The target is SusC, an outer membrane protein from Algibacter lectus; the sequence used here may represent a single domain.

Target sequence: MHSNFYSYYEKDIDDRLSKERGMKFKMRRNCHIKDLNFNITSNDFKSLKFRVNFYKIKDGFPTDFIVKKNIVFEIKDNFLGWFKVDLEPYEIFFNKEIEEVAVTIQWLESVKANEKSKYFAISTATSPTHTAYFREKSMDNWNKGGQNLSFYLNAMCE

The binding site consists of several strands and their adjoining loops, centered on the strand from Tyr119 to Thr126. The starting design is a 65-residue minibinder whose fourth strand pairs with this target strand through backbone hydrogen bonds.

Starting sequence: MEKTIREVRKVYPNAKAKVTELMKGNTLLTLRGERNGEPMVRHFFYKKGSDEPIEVVLFNDGDDD

Predicted starting complex, target first:
Amino acid sequence: MHSNFYSYYEKDIDDRLSKERGMKFKMRRNCHIKDLNFNITSNDFKSLKFRVNFYKIKDGFPTDFIVKKNIVFEIKDNFLGWFKVDLEPYEIFFNKEIEEVAVTIQWLESVKANEKSKYFAISTATSPTHTAYFREKSMDNWNKGGQNLSFYLNAMCE
Amino acid sequence: MEKTIREVRKVYPNAKAKVTELMKGNTLLTLRGERNGEPMVRHFFYKKGSDEPIEVVLFNDGDDD
């Protein structure tokens, strides 16, 4: 059941990438991306590693990666509150012609704080004007919904 | 908590509610439903001693339920 499903899940995935969540952002100007920020509401983990991914959007969904760099960050010690990922070292620039991008964090690794550690949570709100994206496995189709995740980018734009 | 369930059930009348105990006495309410074949899953975090929810998006280890 849980263990059986867990075995199939691990065997059926070519990589160890799993749950991925993020949002759509409009690029109305040419921008140099400085950081990604989000608000952690619950965190059962001693340590977590995520990758930041940027995607083009086609037909309303994330499609091709548009930043090939491996942007990995770690969250430690059950950290709660606003967390900042420094993106300056990666020199991320978007021209306004890209129009829209999806920015996600993808779960790579975790170290449980105890045997019952299960949940990492980011605050959100229902919103008719925002689009959130999520998928459960790195090769799954995307799902989307009208949510405003506590994701925001600071950028220097012309 | 009952208010949140009622509000969600206005749109998803058959939504199932699950309450999970979290660390430090906090509580997670998960609501799962379907409308016109479209699934819905929403999660609401309650800090210990508070009846005011914070809606959240989860990264969970393994299947939730």
């Amino acid at each position: 059941m849980h263990s059986n499903f867990y075995s199939y899940y691990e065997k059926d995935i070519d990589d160890r990438l799993s749950k991925e969540r993020g949002m759509k952002f409009k690029m109305r100007r040419n921008c140099h991306i400085k950081d990604l920020n989000f608000n952690i509401t619950s965190n059962d983990f001693k340590s977590l590693k995520f990758r930041v991914n940027f995607y083009k959007i086609k037909d309303g969904f994330p499609t091709d990666f548009i930043v090939k760099k491996n942007i990995v960050f770690e969250i430690k010690d059950n950290f709660l509150g606003w967390f900042k990922v420094d993106l300056e070292p990666y020199e991320i620039f978007f021209n306004k012609e890209i129009e829209e991008v999806a920015v996600t964090i993808q779960w790579l690794e975790s170290v449980k704080a105890n045997e019952k550690s299960k949940y990492f949570a980011i605050s959100t709100a229902t919103s008719p004007t925002h689009t959130a994206y999520f998928r459960e496995k790195s090769m799954d189709n995307w799902n989307k919904g009208g949510q405003n995740l506590s994701f925001y980018l600071n950028a220097m734009c012309e | 908590m009952e208010k949140t369930i009622r509000e969600v059930r206005k749109v998803y009348p058959n939504a199932k509610a699950k309450v999970t105990e979290l660390m430090k006495g906090n509580t997670l309410l998960t609501l799962r439903g379907e409308r016109n074949g479209e699934p819905m899953v929403r999660h609401f975090f309650y800090k210990k001693g508070s009846d005011e929810p914070i809606e959240v998006v989860l990264f969970n280890d393994g299947d939730d339920d």

All structures and outcomes are computed, so each change in binding is a prediction rather than a measurement. Each round edits the best design so far, the incumbent, and its edits are kept only if the calculation favors them.

Round 1 tests M23Q+S50T. Binder Met23, in the first strand, rests against target Asp44, while binder Ser50 lies in a loop without lasting target contact. The pair is disfavored by the calculation. Gln23 hydrogen bonds to the backbone of target Asn43 and touches Leu80, and Thr50 remains unengaged. These contacts do not explain the loss.

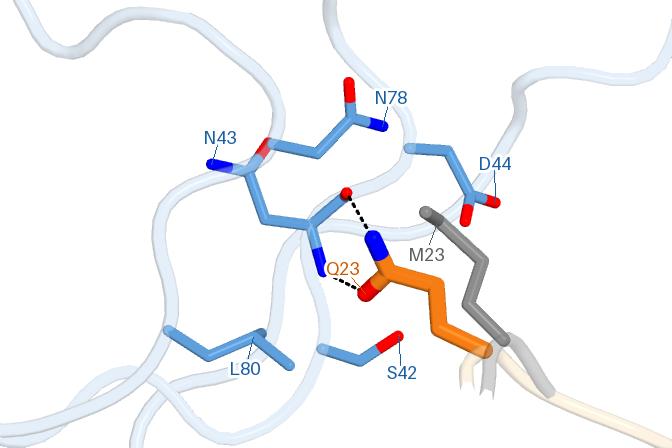
M23Q near target Ser42, Asn43, Asp44 and Leu80, with the old binder laid onto the new pose; the old side chain is gray, the new one orange and the target's residues blue. Here and below, any dashes link polar atoms that lie close in one sampled model; the text follows the consensus of the predictions, so the two can differ.

Round 2 introduces F59N+D61W. Binder Phe59, in the fourth strand, occupies a pocket formed by target Lys19, Arg21, Phe50, Ile105, Trp107, Phe120 and Ile122. Binder Asp61, in the following loop, forms a salt bridge with target Lys112. The modelled interaction gets much weaker, and the binder cannot be placed reliably. A small polar asparagine probably suits this largely hydrophobic pocket poorly, although the bulky tryptophan may contribute.

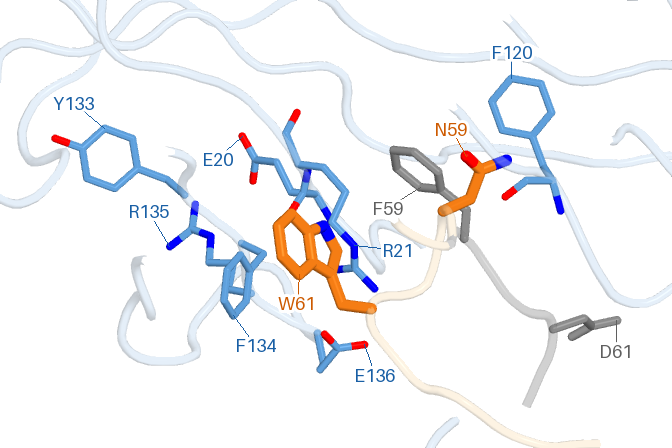
F59N+D61W laid onto the earlier design's pose, with target Glu20, Arg21, Phe120 and Tyr133 to Glu136.

In round 3, M23K+V56Y changes the binder's contact with target Asp44 and a fourth-strand valine that sits against target Thr41, Ala121 and Ile122. The calculation strongly disfavors the variant and finds no dependable binding geometry. Tyrosine may be too large to fit beside the paired strands, but its effect cannot be separated from that of the lysine.

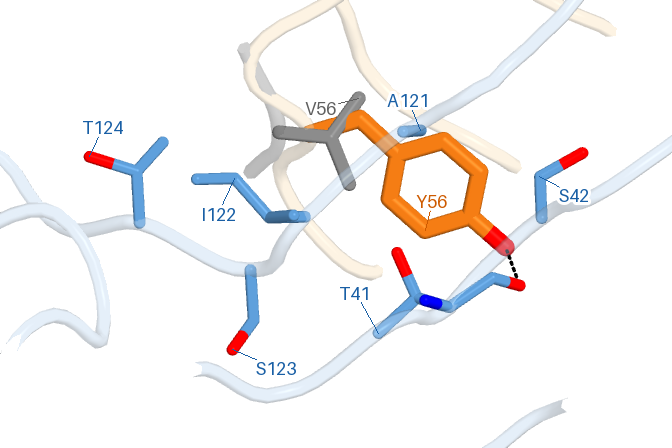
V56Y with target Thr41, Ser42 and Ala121 to Thr124.

Round 4 applies V57T+D63S. Binder Val57 pairs with the backbone of target Ile122 and contacts Arg21, Thr124 and Leu149, while binder Asp63 only grazes target Lys118. The modelled interaction gets weaker. Thr57 keeps the backbone pairing and touches target Ile122 and Leu149, but no longer Arg21 or Thr124, and Ser63 stays marginal. Binder Leu28 and Phe45 lose contact with target Tyr119 and Thr41, respectively. Placing a hydroxyl among nonpolar neighbors is a plausible cost.

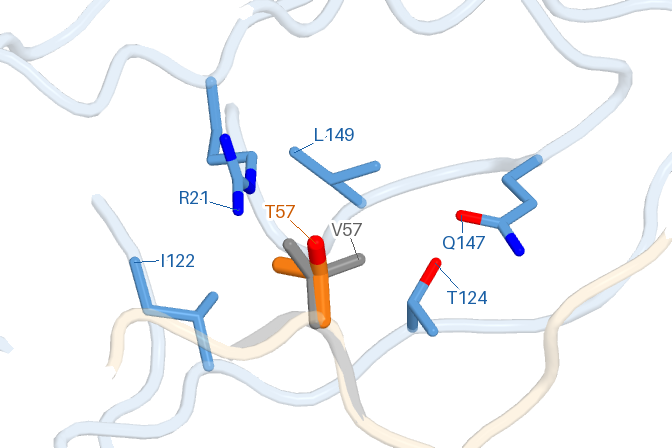
V57T with target Arg21, Ile122, Thr124 and Leu149.

Round 5, M23N+V56I, returns to the binder methionine beside target Asp44 and the valine against target Thr41, Ala121 and Ile122. It is strongly disfavored by the calculation, and the binder's position becomes uncertain. Isoleucine adds only one carbon, so the space at position 56 may be tight, though losing Met23 could also be responsible.

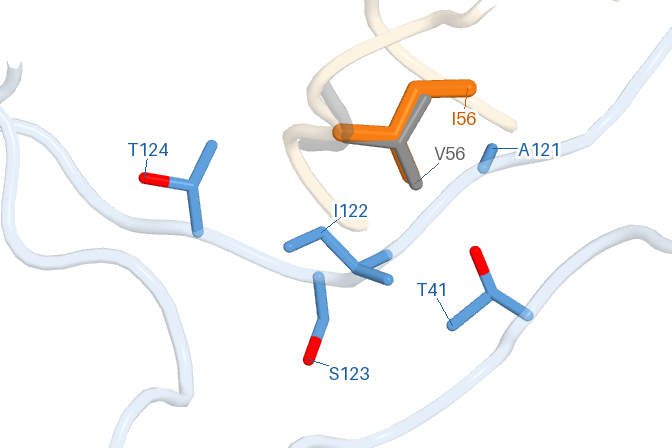
V56I with target Thr41 and Ala121 to Thr124.

Round 6 makes I54P+E55D at the start of the fourth strand. Binder Ile54 touches target Thr41, and binder Glu55 pairs with the backbone of target Thr124 and hydrogen bonds to Thr126. The modelled interaction weakens sharply, leaving no trustworthy arrangement to inspect. Proline lacks an amide hydrogen and may distort the strand, while the shorter aspartate may fall short of target Thr126.

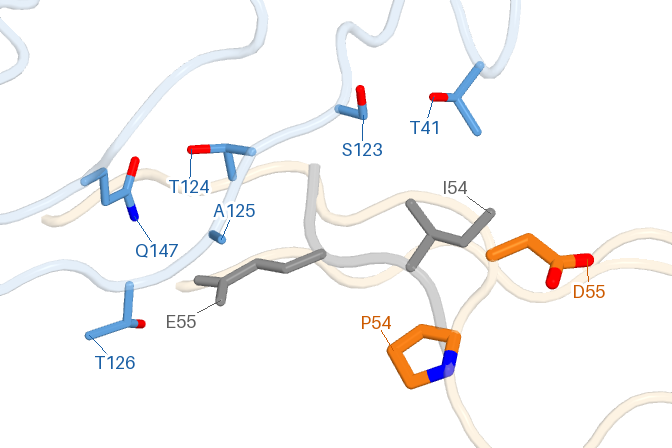
I54P+E55D laid onto the earlier design's pose, with target Thr41, Ser123 to Thr126 and Gln147.

Round 7 combines E55L+F59V, replacing the binder's hydrogen-bond partner for target Thr126 and its ring in the pocket by target Phe50 and Trp107. The calculation disfavors this by a wide margin and does not settle on a complex. Leucine cannot make a side-chain hydrogen bond, and valine probably leaves much of the pocket empty.

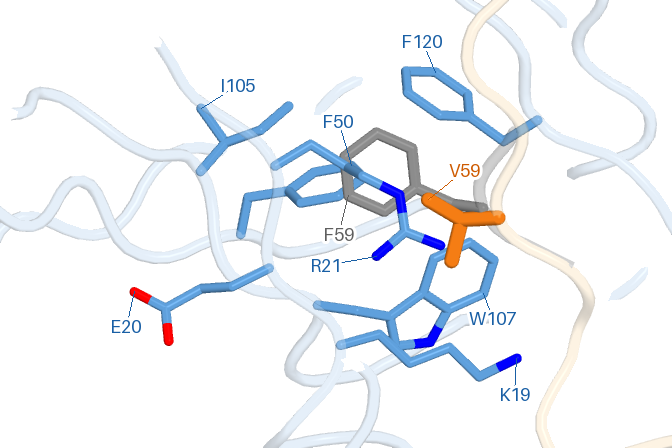
F59V with target Lys19, Arg21, Phe50, Ile105, Trp107 and Phe120.

Round 8 tests V57I+N60F. Binder Val57 contacts target Arg21, Thr124 and Leu149, and binder Asn60, at the end of the same strand, touches target Tyr119. The modelled interaction gets stronger, and the variant becomes the incumbent. Ile57 fits against target Arg21, Ile122 and Leu149 with the backbone pairing intact. Phe60 lies against target Lys19, Lys118 and Tyr119, and its backbone hydrogen bonds to Lys19. Either edit or both may help by burying more nonpolar surface.

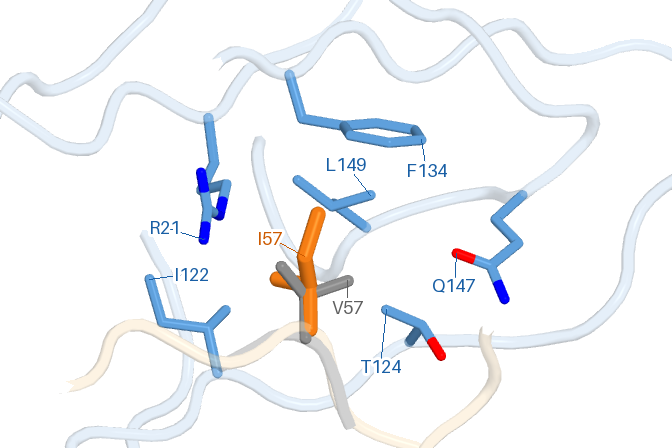
V57I with target Arg21, Ile122, Thr124 and Leu149.

Round 9 introduces F45Y+L58Y. Binder Phe45, in the third strand, covers target Thr41 and Ser42. Binder Leu58 touches target Tyr119 and bonds through its backbone to target Arg21. The pair is strongly disfavored by the calculation, with no reliable placement. Crowding by the larger ring at position 58 is one possible cause.

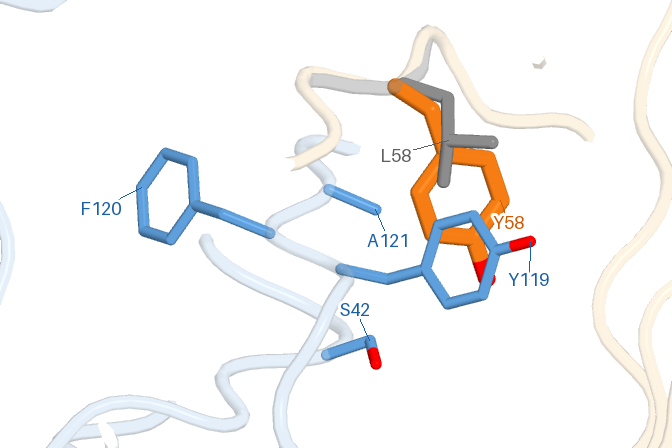
L58Y with target Ser42, Tyr119, Phe120 and Ala121.

In round 10, V56L+D61E lengthens two binder side chains: the valine against target Thr41, Ala121 and Ile122, and the aspartate that engages target Lys112 and Lys118. The modelled interaction becomes far weaker and the binding mode is unresolved. Every larger residue tried at position 56 has accompanied such a result, which suggests a size limit, although none was tested alone.

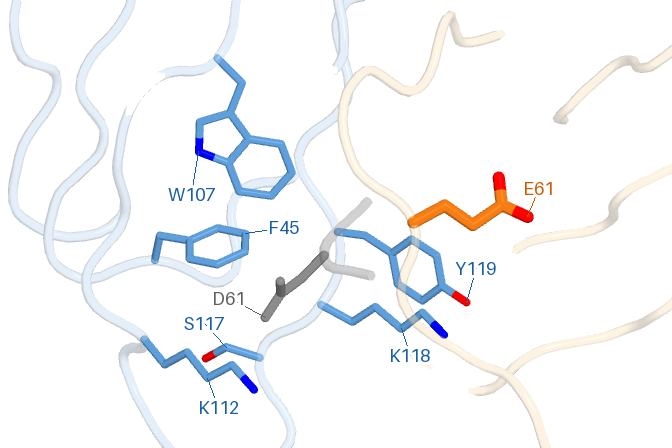
D61E laid onto the earlier design's pose, with target Phe45, Trp107, Lys112 and Lys118.

Round 11, F59L+F60L, replaces the binder's pocket ring and the neighboring ring on target Lys19, Lys118 and Tyr119. The calculation strongly disfavors it. Both leucines keep their backbone hydrogen bonds, but Leu59 does not reach target Phe50 or Ile105, and Leu60 no longer packs against target Lys19. Elsewhere, binder Asp61 gains contact with target Phe45 and Trp107, while binder Ile54 and Gly62 lose contacts. An underfilled pocket is a likely contributor.

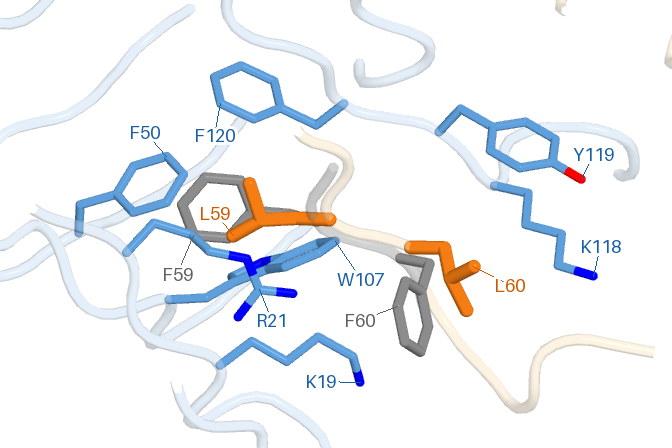
F59L+F60L with target Lys19, Arg21, Phe50, Trp107 and Lys118 to Phe120.

Round 12 applies R42Q+F59Y. Binder Arg42, in the third strand, only brushes target Thr126 and Gln147, whereas binder Phe59 fills the pocket. The modelled interaction gets much weaker. Gln42 remains peripheral, and Tyr59 keeps the pocket contacts while adding hydrogen bonds to the backbones of target Arg21 and Ile105. Binder Glu55 gains a bond to target Thr126, and binder Thr20 leaves target Tyr119. The contacts do not account for so large a loss; burying the hydroxyl may cost more than its bonds return, or removing the arginine may matter.

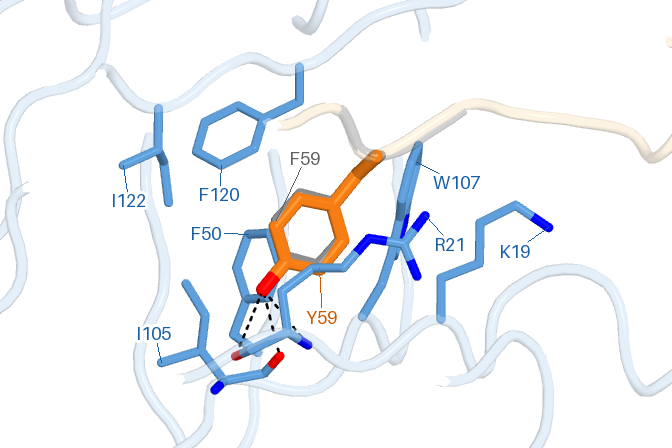
F59Y with target Arg21, Phe50, Ile105, Trp107 and Phe120.

Round 13 makes L22M+E55Q. Binder Leu22, in the first strand, touches target Tyr119, and in the incumbent Glu55 pairs with target Thr124 and hydrogen bonds to Gln147. The calculation favors the variant, so both edits are carried forward. Met22 keeps the contact with target Tyr119. Gln55 retains the strand pairing, lies against target Thr124 and Ala125, and bonds to both the side chain and backbone of Thr126. An amide can donate as well as accept hydrogen bonds, which may outweigh the contacts lost by binder Thr20 and Phe60, though methionine could also contribute.

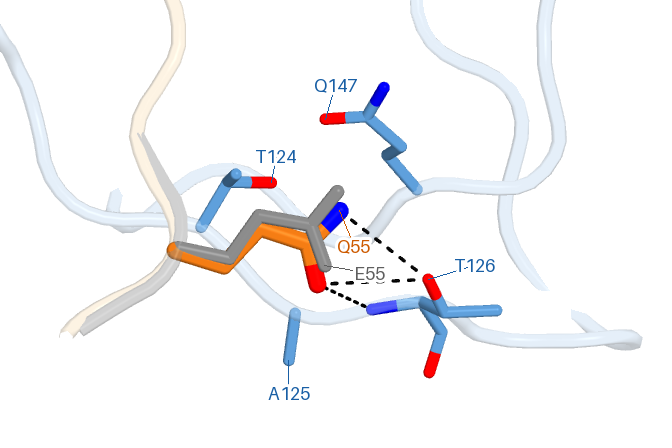
E55Q with target Thr124, Ala125, Thr126 and Gln147.

Round 14 combines F45Y+F59L, at the binder ring now touching target Ser42 and the ring in the pocket. The result is a far weaker modelled interaction. Tyr45 contacts target Thr41 and Ser42, while Leu59 retains target Arg21, Trp107 and Phe120 but loses Lys19, Glu20, Phe50 and Ile105. Together with round 11, this suggests that leucine is too small to replace the pocket ring.

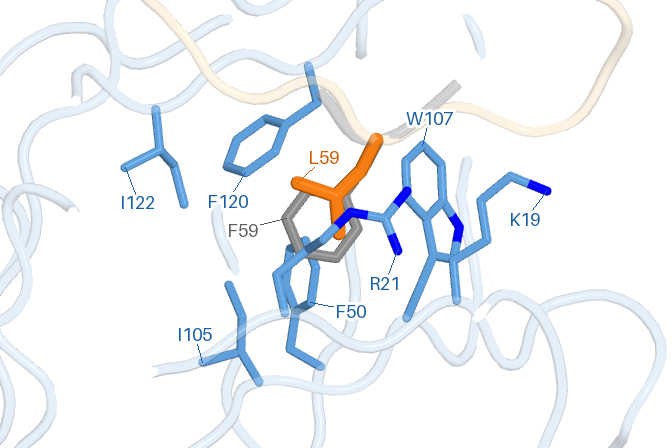
F59L with target Lys19, Arg21, Phe50, Ile105, Trp107 and Phe120.

Round 15 tests L58E+F60Y. Binder Leu58 rests on target Tyr119 and Ala121, and binder Phe60 on target Lys19 and Tyr119. The pair is heavily disfavored by the calculation, and no convincing complex emerges. Burying a carboxylate against a ring and a methyl group is probably costly, although this round alone cannot separate the edits.

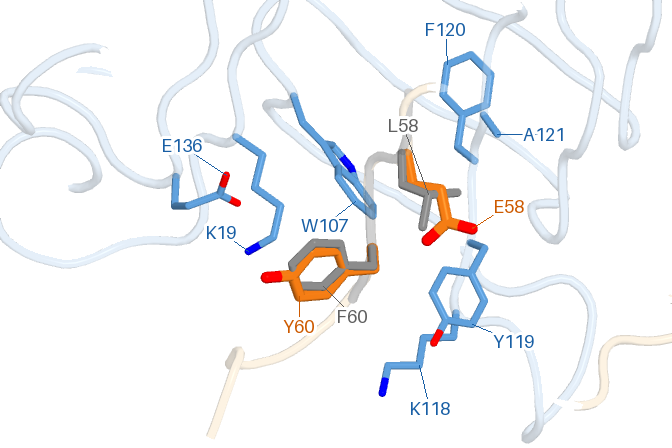
L58E+F60Y with target Lys19, Tyr119, Ala121 and Glu136.

Round 16 introduces Q55E+D61Q. Binder Gln55 hydrogen bonds to target Thr126, and binder Asp61 holds the salt bridge with target Lys112. The modelled interaction gets weaker. Glu55 bonds to target Thr126 and Gln147 but loses the Thr126 backbone bond and the Ala125 contact. Gln61 exchanges the salt bridge for contact with target Phe45 and Trp107 and a hydrogen bond to Ser110. The result fits a preference for glutamine at position 55, though either edit could be responsible.

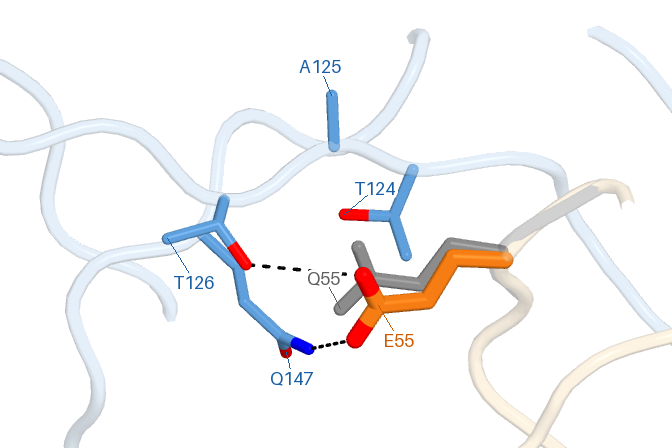
Q55E with target Thr124, Ala125, Thr126 and Gln147.

Round 17 applies F60Y+D61I. Binder Phe60 lies against target Lys19 and Tyr119, while binder Asp61 pairs with the charge of target Lys112 and the backbone of Lys118. The variant is favored by the calculation and becomes the incumbent. Tyr60 keeps the ring contacts and adds a hydrogen bond to target Glu136. Ile61 preserves the backbone pairing and nestles against target Phe45, Trp107 and Lys112, and the backbone of binder Asp63 gains a bond to target Lys118. This aromatic patch may suit a compact nonpolar residue better than a polar one. Since Tyr60 is tolerated here, L58E is the likelier cause of the loss in round 15.

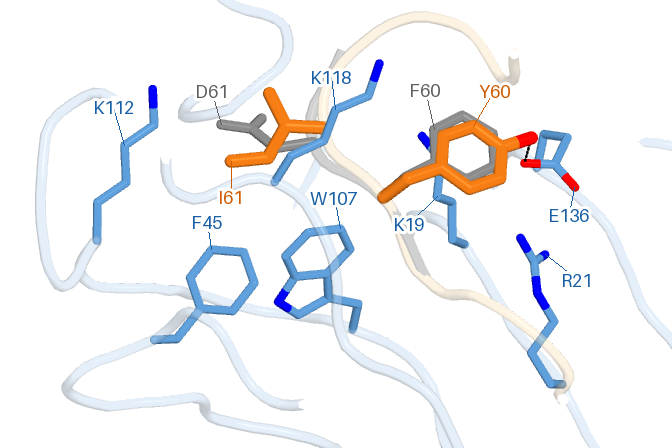
F60Y+D61I with target Lys19, Phe45, Trp107, Lys112, Lys118 and Glu136.

The best design overall carries L22M+E55Q+V57I+N60Y+D61I. Its modelled interaction is much stronger than that of the starting design, and its interface is predicted with confidence.

Final sequence: MEKTIREVRKVYPNAKAKVTEMMKGNTLLTLRGERNGEPMVRHFFYKKGSDEPIQVILFYIGDDD

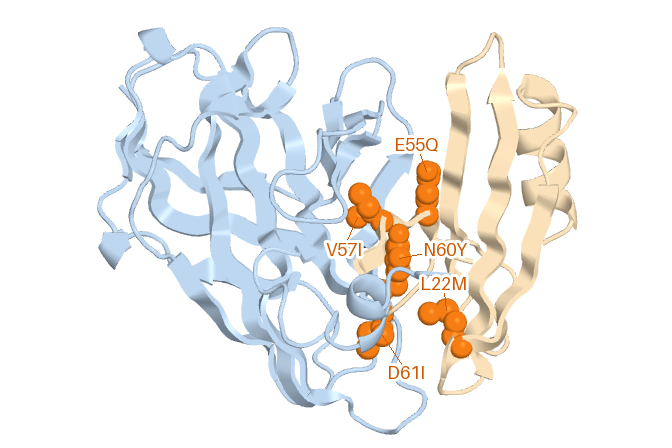
The whole final complex, with the target pale blue, the binder pale orange and the side chains that differ from the start as orange spheres.

Against this target, the predictions favor a binder that pairs its backbone with target Thr124, Ile122, Phe120 and Lys118 through positions 55, 57, 59 and 61. Because all edits came in pairs, individual side-chain preferences are inferred. The clearest is phenylalanine at binder position 59, reaching target Phe50 and Ile105. Around it, the predictions favor glutamine at 55 for target Thr126, isoleucine at 57 beside target Leu149, an aromatic ring at 60, where tyrosine reaches target Glu136, and isoleucine at 61 against target Phe45 and Trp107. They also favor keeping a small valine at 56 and a nonpolar leucine at 58, with binder Met22 and Leu28 against target Tyr119 and binder Met23, Phe45 and Ile54 along target Thr41 to Asp44. The changes they argue against are smaller or more polar residues at 59, extra bulk at 56, a polar group at 57, charge or a large ring at 58, polar replacements at 23, and proline in the pairing strand.